Fitting a helical minibinder to an anti-sigma factor antagonist

The site on this anti-sigma factor antagonist from Bdellovibrionales poses a mixed chemical problem. Its helices present leucine, isoleucine and valine side chains interspersed with arginines, serines and glutamine, so a partner has to cover nonpolar surface while accommodating the polar groups beside it. Our binder has 73 residues and approaches with two helices. Every structure here is computed, and every judgment of binding is inferred from those models without any measurement.

Target sequence: MTKNIGIKIEDNGKAKVVSIEGLLDAPMASAVHERLYDVLEGDTSTLIFNLENLEYISSAGLRVLLYSAQKMQAKKGKTALCKLPKNVQRVLDISGLNTVFTIYPDVSEAIAAMA

Starting binder: NNSRSRSRRDEREEQIEELLDRFEEAVDELIAMVAAAESSDPEDRAEQEEEIRRLSEEVRRIRRMMARAFNAA

Predicted structure:
């Protein structure tokens, strides 16, 4: 009953697919971080962010994505982003965060390539 | 659970949090500067893009330091 409406985590074999919708602002970034704690501490080897319904991402949102990617990399896992908004993708490119993630057109292609 | 070992790891986690704070701050500035550069005359863009490059290098350094902090645990 405590599931956040804008955050959905699904199992897909070896991967966890995290769907985030709406505004990934500071409060939502905190909620994502809390929801991902067990995923990041557990056995998950592949983490896929589905951003199809994301309307906006703040620096706090990018922070939680970076933390997740670094945590996954430390345990030799992989992370990917799907359908990243163009304005945010430009910031990722400038900051080099695009080298931390692989970006796929959709979740199906990410799963096929990483699973 | 070894609390003494956790104290040293608490210091590294504090370092990671500090690096994340600096990352967020630098990215916030990057987002603002990219938006400003897109609406600026070409004369002003060169100066803004140099600062964007500098912030981008800082972000890369922060990422490297965080990766090392995560792997030292």

In the starting model, the binder's first helix lays Leu20, Phe23 and Val27 along the target stretch from Ser59 to Tyr67, while its Glu17, Asp21 and Glu24 form salt bridges with target Arg63. Farther along, binder Leu30, Ile31 and Val34 meet the target's Arg90, Val91 and Ile94. The second helix brings Phe70 against target Tyr67, Gln70, Lys71 and Ala74. Both chains have an arginine at position 63, so ownership needs watching. Mutations always refer to the binder, and each trial is compared with the baseline, the best design so far.

Checked in silico, L20D/E24L/V27Y looks like a downgrade. On the first helix, Asp20 abandons the leucine's packing against target Arg63 and Tyr67, and Leu24 cannot keep the salt bridge to that arginine. Tyr27 reaches a hydrogen bond with the target's Ile57 backbone, but the pose shifts and the bridges from binder Glu17 and Asp21 also disappear. The tyrosine's new contacts apparently cannot repay those losses.

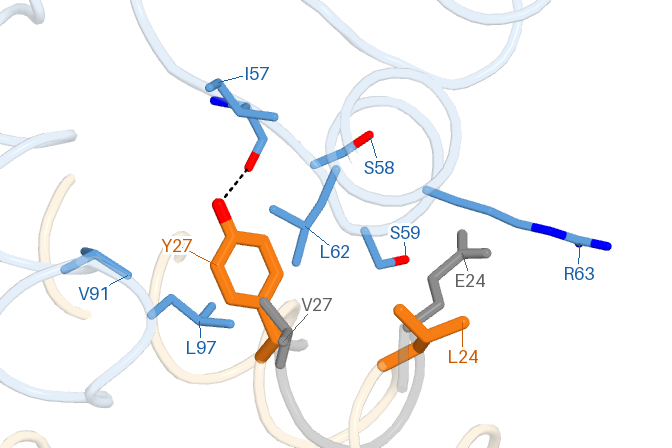
V27Y and E24L beside target Ile57, Ser59, Leu62 and Arg63, with old side chains gray, new ones orange and target residues blue. Dashes in these pictures mark polar contacts in a single prediction; the discussion ignores those that don't recur across predictions.

For E17K/L20Q/E24Q/D28E, the predicted verdict is much worse binding. No reliable pose emerges, so we can only reason from what is removed: acids that paired with target Arg63, the leucine against its side chain, and the aspartate that hydrogen-bonded to target Ser59. Weakening charge pairing and nonpolar packing together may be too much.

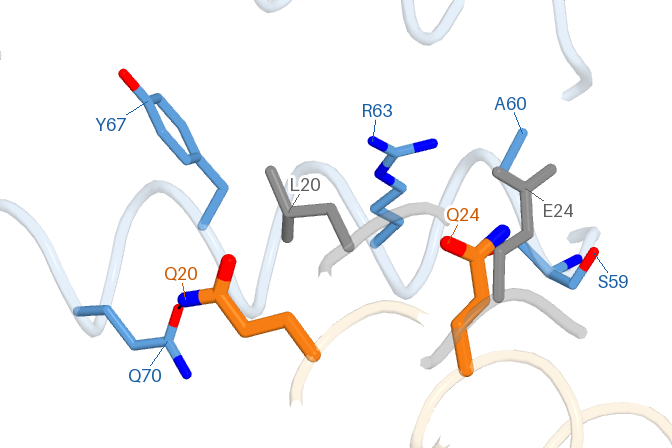
E24Q and L20Q with target Ser59, Ala60, Arg63 and Tyr67.

Judged against the baseline, S5P/D28A/V34M/R60Q improves predicted binding. The longer, flexible Met34 adds target Val91 to the valine's contacts with Arg90 and Ile94. On the second helix, Gln60 hydrogen-bonds to the target's Ser95 backbone, where the arginine had no steady partner. Ala28 gives up the hydrogen bond to target Ser59, and Pro5 lies off the interface. Positions 34 and 60 are plausible contributors, and all four mutations enter the baseline.

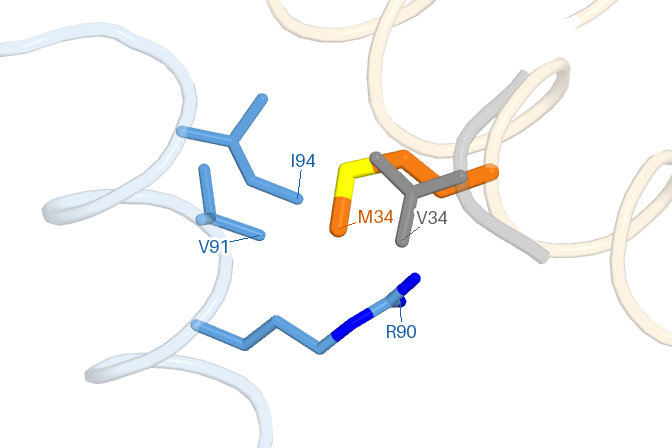
V34M with target Arg90, Val91 and Ile94.

With E17R/E24D/A67L/F70R in place, the binder is predicted to fall far below the baseline, and its placement is too uncertain to read. Arg17 would bring like charge toward target Arg63, Asp24 shortens an acid that both packed and paired there, and Arg70 replaces a well-packed ring. Position 67 had only grazed target Gln70. The damage cannot be apportioned.

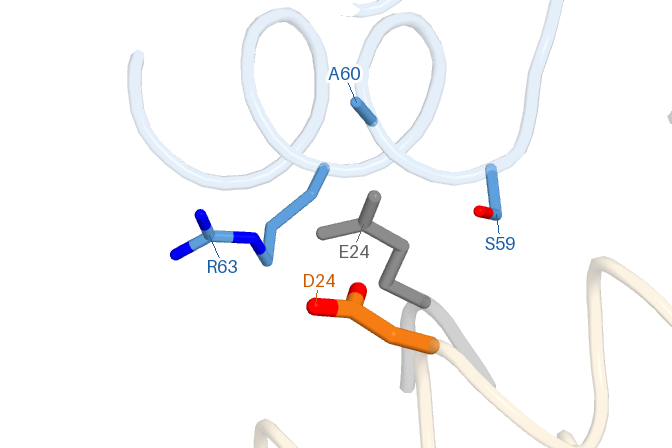
E24D with target Ser59, Ala60 and Arg63.

Modelled next, I31L/F70M/A72L looks like a step down. Leu31 keeps target Val91 and adds Ser58, while Leu72, in the terminal loop, finds target Gln73. Met70, however, retains only Gln70 of the target patch that the phenylalanine covered, and binder Glu38 loses its bridge to target Arg90. A thin chain may be a poor substitute for a broad ring here.

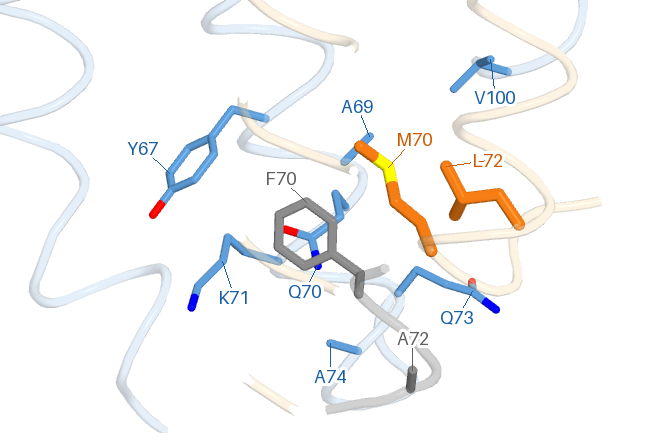
F70M and A72L with target Tyr67, Gln70, Lys71, Gln73 and Ala74.

The computed verdict on S56Y/V59F/R63L is that binding holds about steady. All three sit on the second helix. Tyr56 still packs against target Ile94 but loses the serine's hydrogen bond to its backbone. Phe59 trades target Leu97 for Ile94, and Leu63 trades target Leu97 and Val100 for Leu66 and Gly96. Contacts seem mostly to be exchanged, and the baseline stays.

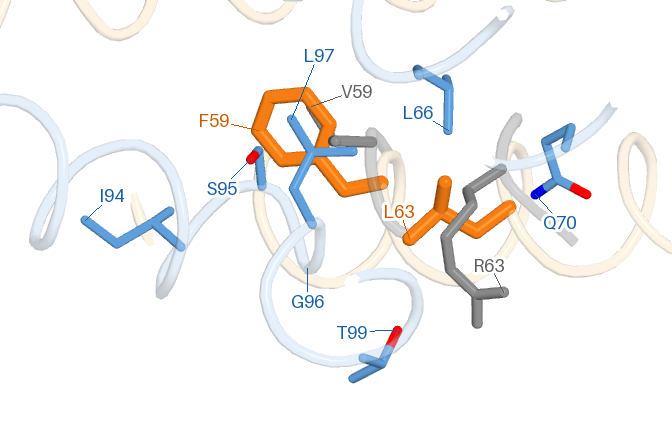
R63L and V59F with target Leu66, Ile94, Ser95, Gly96 and Leu97.

Against the baseline, F23L/A28L/Q60H/R63E greatly diminishes predicted binding, leaving no trustworthy pose. Phe23 had spanned target Leu62, Arg63, Leu66 and Leu97, a reach that leucine may lack. Glu63 would put a carboxylate near target Leu97 and Val100, which offer it no partner. His60 replaces a backbone-bonding glutamine, and Leu28 adds bulk beside target Ser59.

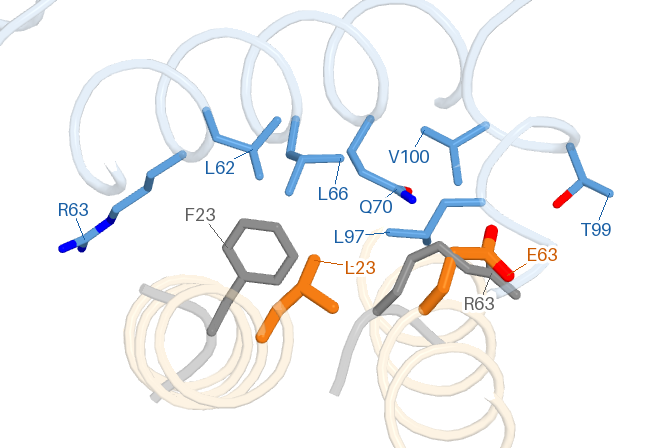
R63E and F23L with target Leu62, Arg63, Leu66, Leu97 and Val100.

Carrying I52F/Q60L/R63W/F70V, the binder is expected to underperform the baseline badly. Phe52 does pack better against target Ile94, and Trp63 lies on target Leu66 and Val100. But Leu60 has no polar side-chain group to bond with the target's Ser95 backbone, and the small Val70 lets go of target Tyr67 and Lys71. Hydrophobic substitution alone does not seem to secure a fit.

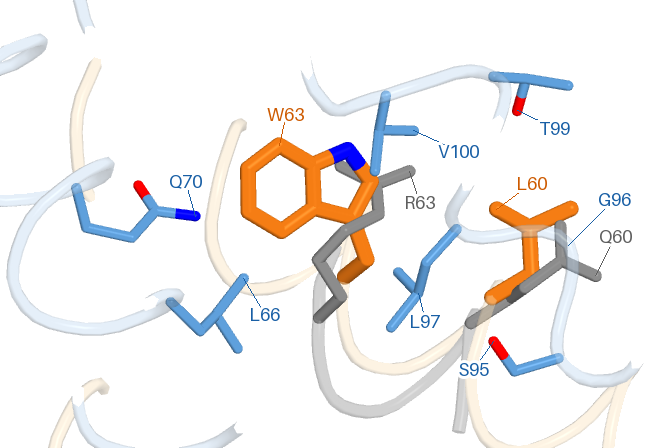
R63W and Q60L with target Leu66, Ser95, Gly96, Leu97 and Val100.

In silico, E17Y/F23A/F70Y looks like a severe downgrade. Tyr17 exchanges the bridge to target Arg63 for packing on target Tyr67. Ala23 only brushes target Leu66, vacating the nonpolar surface the ring occupied, which I suspect is the largest cost. Tyr70 keeps target Gln70 and Ala74 but loses Tyr67 and Lys71.

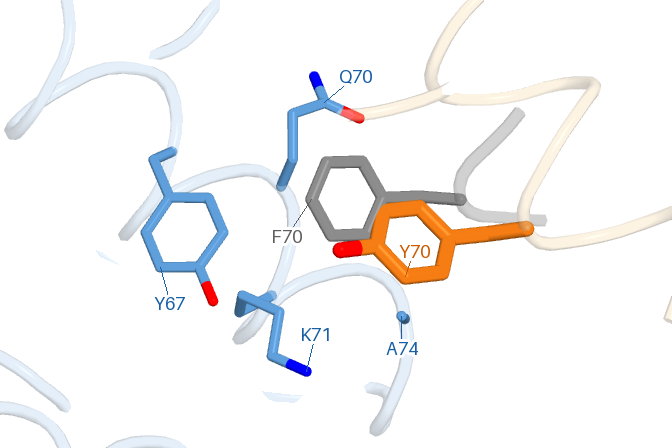
F70Y with target Tyr67, Gln70, Lys71 and Ala74.

For E24Y/I52K/Q60K/F70E, the modelled verdict is sharply worsened binding. Tyr24 spreads onto target Leu62 and Leu66 at the expense of the salt bridge, the pose moves, and binder Leu20 comes away from target Arg63 and Tyr67. Lys52 and Glu70 find no steady partners, and Lys60 loses the glutamine's hydrogen bond. The new charges probably prefer solvent to these surfaces.

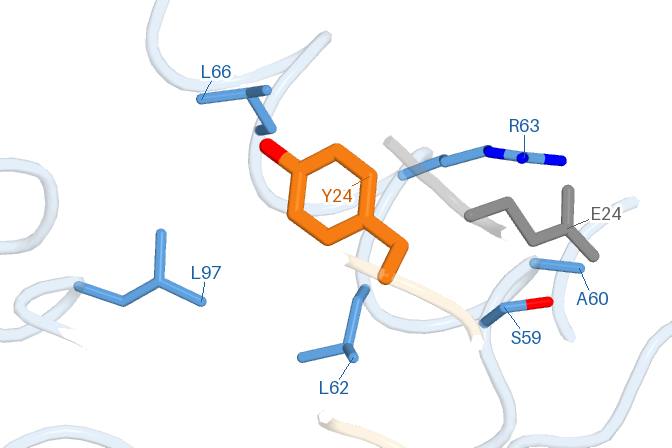
E24Y with target Ser59, Leu62, Arg63 and Leu66.

Relative to the baseline, L20I/D21N/V59I gives far weaker predicted binding, conservative though it is. Ile20 touches the same target residues as leucine, Arg63 and Tyr67, while Ile59 keeps target Leu97 and loses Ser95. Neutral Asn21 leaves target Arg63, and binder Glu17's bridge goes too. Lost charge pairing is a reasonable suspect, although isoleucine's branching could also alter the fit.

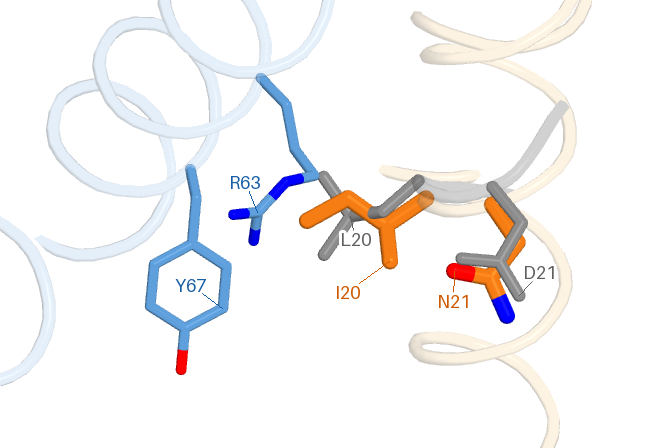
L20I and D21N with target Arg63 and Tyr67.

With S56A/R63L/M66T, the binder outperforms the baseline in prediction. Leu63 keeps the arginine's contacts with target Leu97 and Val100 and adds Leu66, matching a nonpolar side chain to a nonpolar patch. Thr66 withdraws from target Leu66, which binder Leu20 now reaches, and Ala56 still packs on target Ile94. R63L brought no net gain alongside Tyr56 and Phe59, so its value may depend on its neighbours. All three are carried forward.

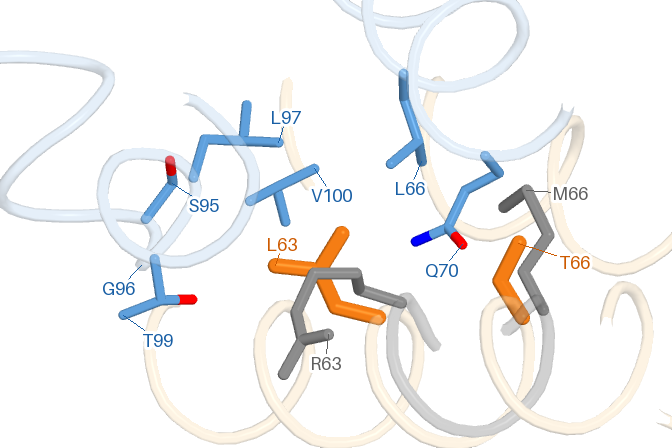
R63L and M66T with target Leu66, Gln70, Leu97 and Val100.

Checked computationally, E17K/E24Q/A28E/A67I looks like a wash, and the baseline stands. Lys17 loses its bridge to target Arg63, but Gln24 hydrogen-bonds to that arginine and preserves the glutamate's packing. Glu28 hardly meets target Ser59, and Ile67 packs on target Gln70. Evidently these two acids can be spared in this setting, which casts suspicion on L20Q or D28E in the earlier collapse with E17K/E24Q.

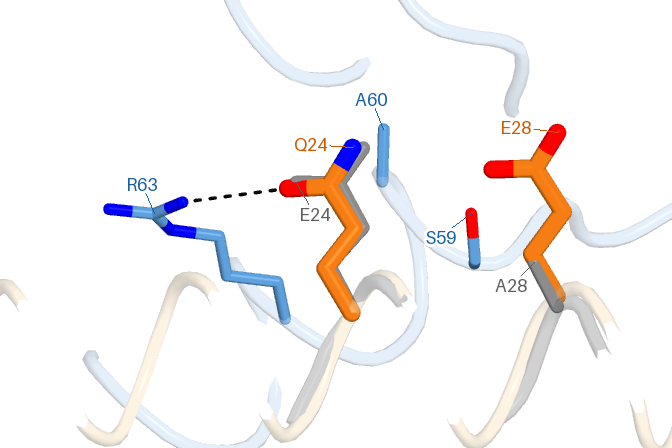
E24Q and A28E with target Ser59, Ala60 and Arg63.

The predicted verdict on L20F/F23M/E24D/E38L is a large loss of binding. Phe20 adds target Tyr67, but Met23 only skims target Leu66 and Leu97. Asp24 keeps the bridge to target Arg63 while losing the packing on it and on Ser59 and Ala60, and Leu38 drops the bridge to target Arg90. Set beside the tolerated glutamine, this suggests that length at position 24 may matter more than charge.

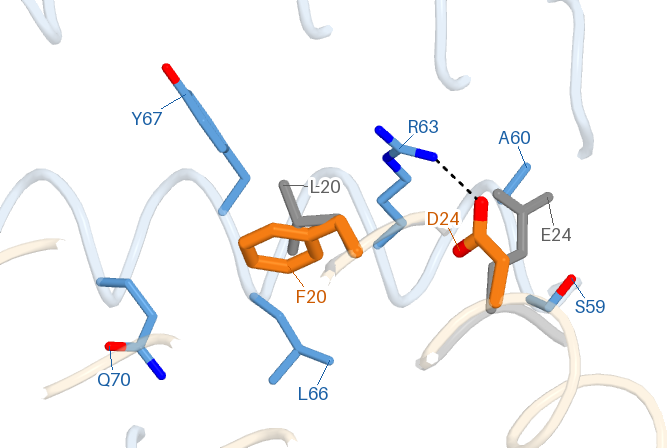
E24D and L20F with target Ser59, Ala60, Arg63, Leu66 and Tyr67.

Measured against the baseline model, E24V/I52M/V59T/L63Y confers much poorer predicted binding. Val24 cannot bond to target Arg63, Met52 makes no steady contact, and Thr59 nearly leaves target Ser95. Tyr63 gains target Gln70 but loses Leu97. Binder Phe23 also comes off target Leu62 and Arg63, so the changes appear to unsettle the central packing.

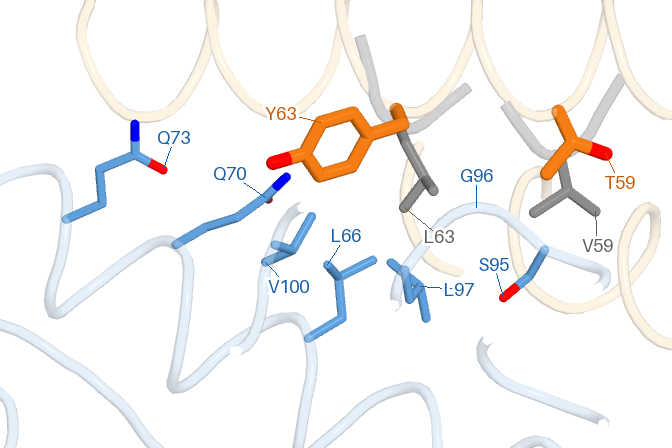
L63Y and V59T with target Leu66, Gln70, Ser95, Leu97 and Val100.

With L20M/V59L/F70Y in place, the binder is computed to trail the baseline by a wide margin. Met20 keeps target Arg63 and Leu66 and adds Tyr67, Leu59 stays on target Ser95, and Tyr70 keeps the phenylalanine's partners. Binder Leu30 does lose target Ser95, but the contacts do not explain so large a drop.

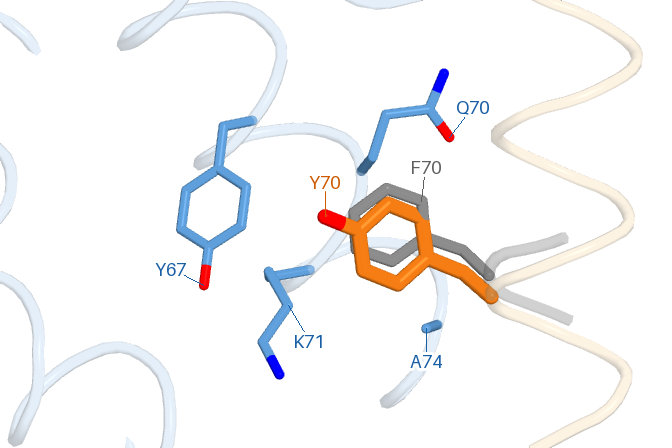
F70Y with target Tyr67, Gln70, Lys71 and Ala74.

Tested in silico, L20Q/D21N/A28N/N71D looks like a major downgrade. Gln20 trades target Leu66 for Tyr67, and Asn21 reduces the bridge with target Arg63 to a hydrogen bond. Asn28 bonds to target Ser59, while Asp71 loses a faint loop contact with target Ala74. The new polar contacts probably cannot replace the leucine's packing and the aspartate's charge.

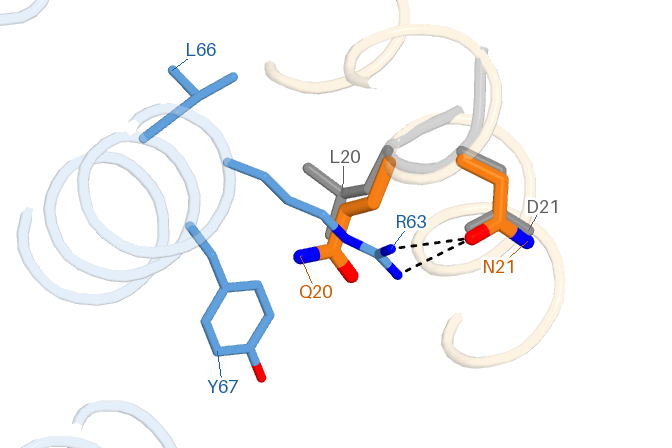
L20Q and D21N with target Arg63, Leu66 and Tyr67.

For I16L/V27A/A67V/A72L, the modelled verdict is improved binding. Leu16, on the first helix, reaches target Tyr67 and Gln70 where isoleucine had no steady contact, and Leu72 packs on target Gln70 and Gln73. Ala27 stays against target Ser59, and Val67 just grazes target Val100. Binder Phe70 gives up target Tyr67 and Lys71. The leucines plausibly extend this edge, though A72L also appeared in a losing set. All four join the baseline.

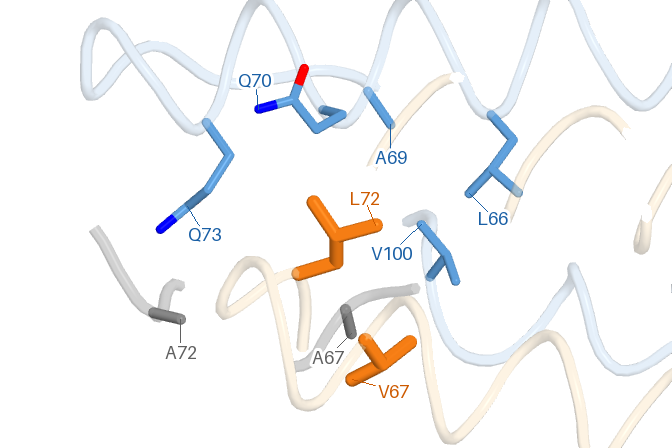
A72L and A67V with target Ala69, Gln70, Gln73 and Val100, the old binder superposed on the variant's pose.

Judged against that baseline, E13Y/L20I/Q60L/L72D drastically reduces predicted binding, and no dependable pose is found. The mutations remove Glu13's bridge to target Lys71 and Gln60's hydrogen bond, now to the target's Ile94 backbone. They also reshape Leu20 and put a charge where Leu72 packed against the target's glutamines. Any of these could contribute, and none is kept.

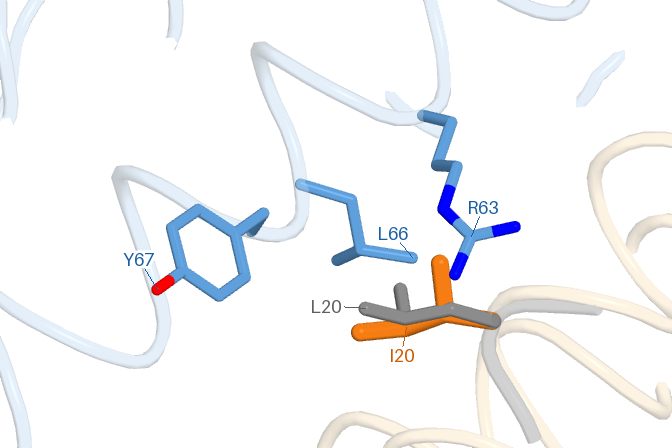
L20I with target Arg63, Leu66 and Tyr67, the variant superposed on the earlier design's pose.

The best design overall carries S5P/I16L/V27A/D28A/V34M/S56A/R60Q/R63L/M66T/A67V/A72L. It is predicted to bind far better than the start, with a confidently modelled interface.

Final binder: NNSRPRSRRDEREEQLEELLDRFEEAAAELIAMMAAAESSDPEDRAEQEEEIRRLAEEVQRILRMTVRAFNLA

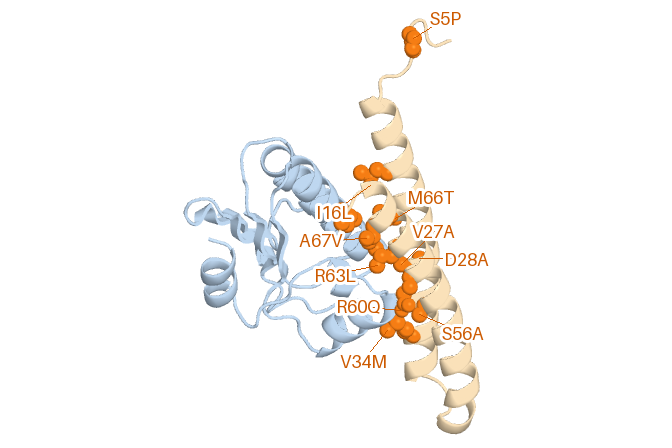
The whole final complex, with the target pale blue, the binder pale orange and side chains that differ from the start as orange spheres.

Since every trial combines mutations, what this target wants has to be inferred from patterns. The predictions favor a nonpolar centre, with binder Leu20, Phe23 and Leu63 covering the target's Leu62, Leu66, Leu97 and Val100 between them. Every set that replaced Leu20 or Phe23 fared worse, even with similar side chains. Beside target Arg63, they favor Asp21 and a glutamate or glutamine at binder position 24, long enough to pack and polar enough to bond. The acid at 17 appears more dispensable.

On one flank, the models favor Met34 against target Arg90, Val91 and Ile94, and Gln60 bonding to the nearby target backbone. On the other, they favor keeping Phe70, with leucines at 16 and 72 around target Gln70. Small residues suffice at binder positions 27, 28 and 56. The changes to avoid, by these predictions, are shrinking the rings at 23 or 70, making position 20 polar, shortening or enlarging position 24, putting an acid or a large aromatic at 63, and giving up the glutamine at 60.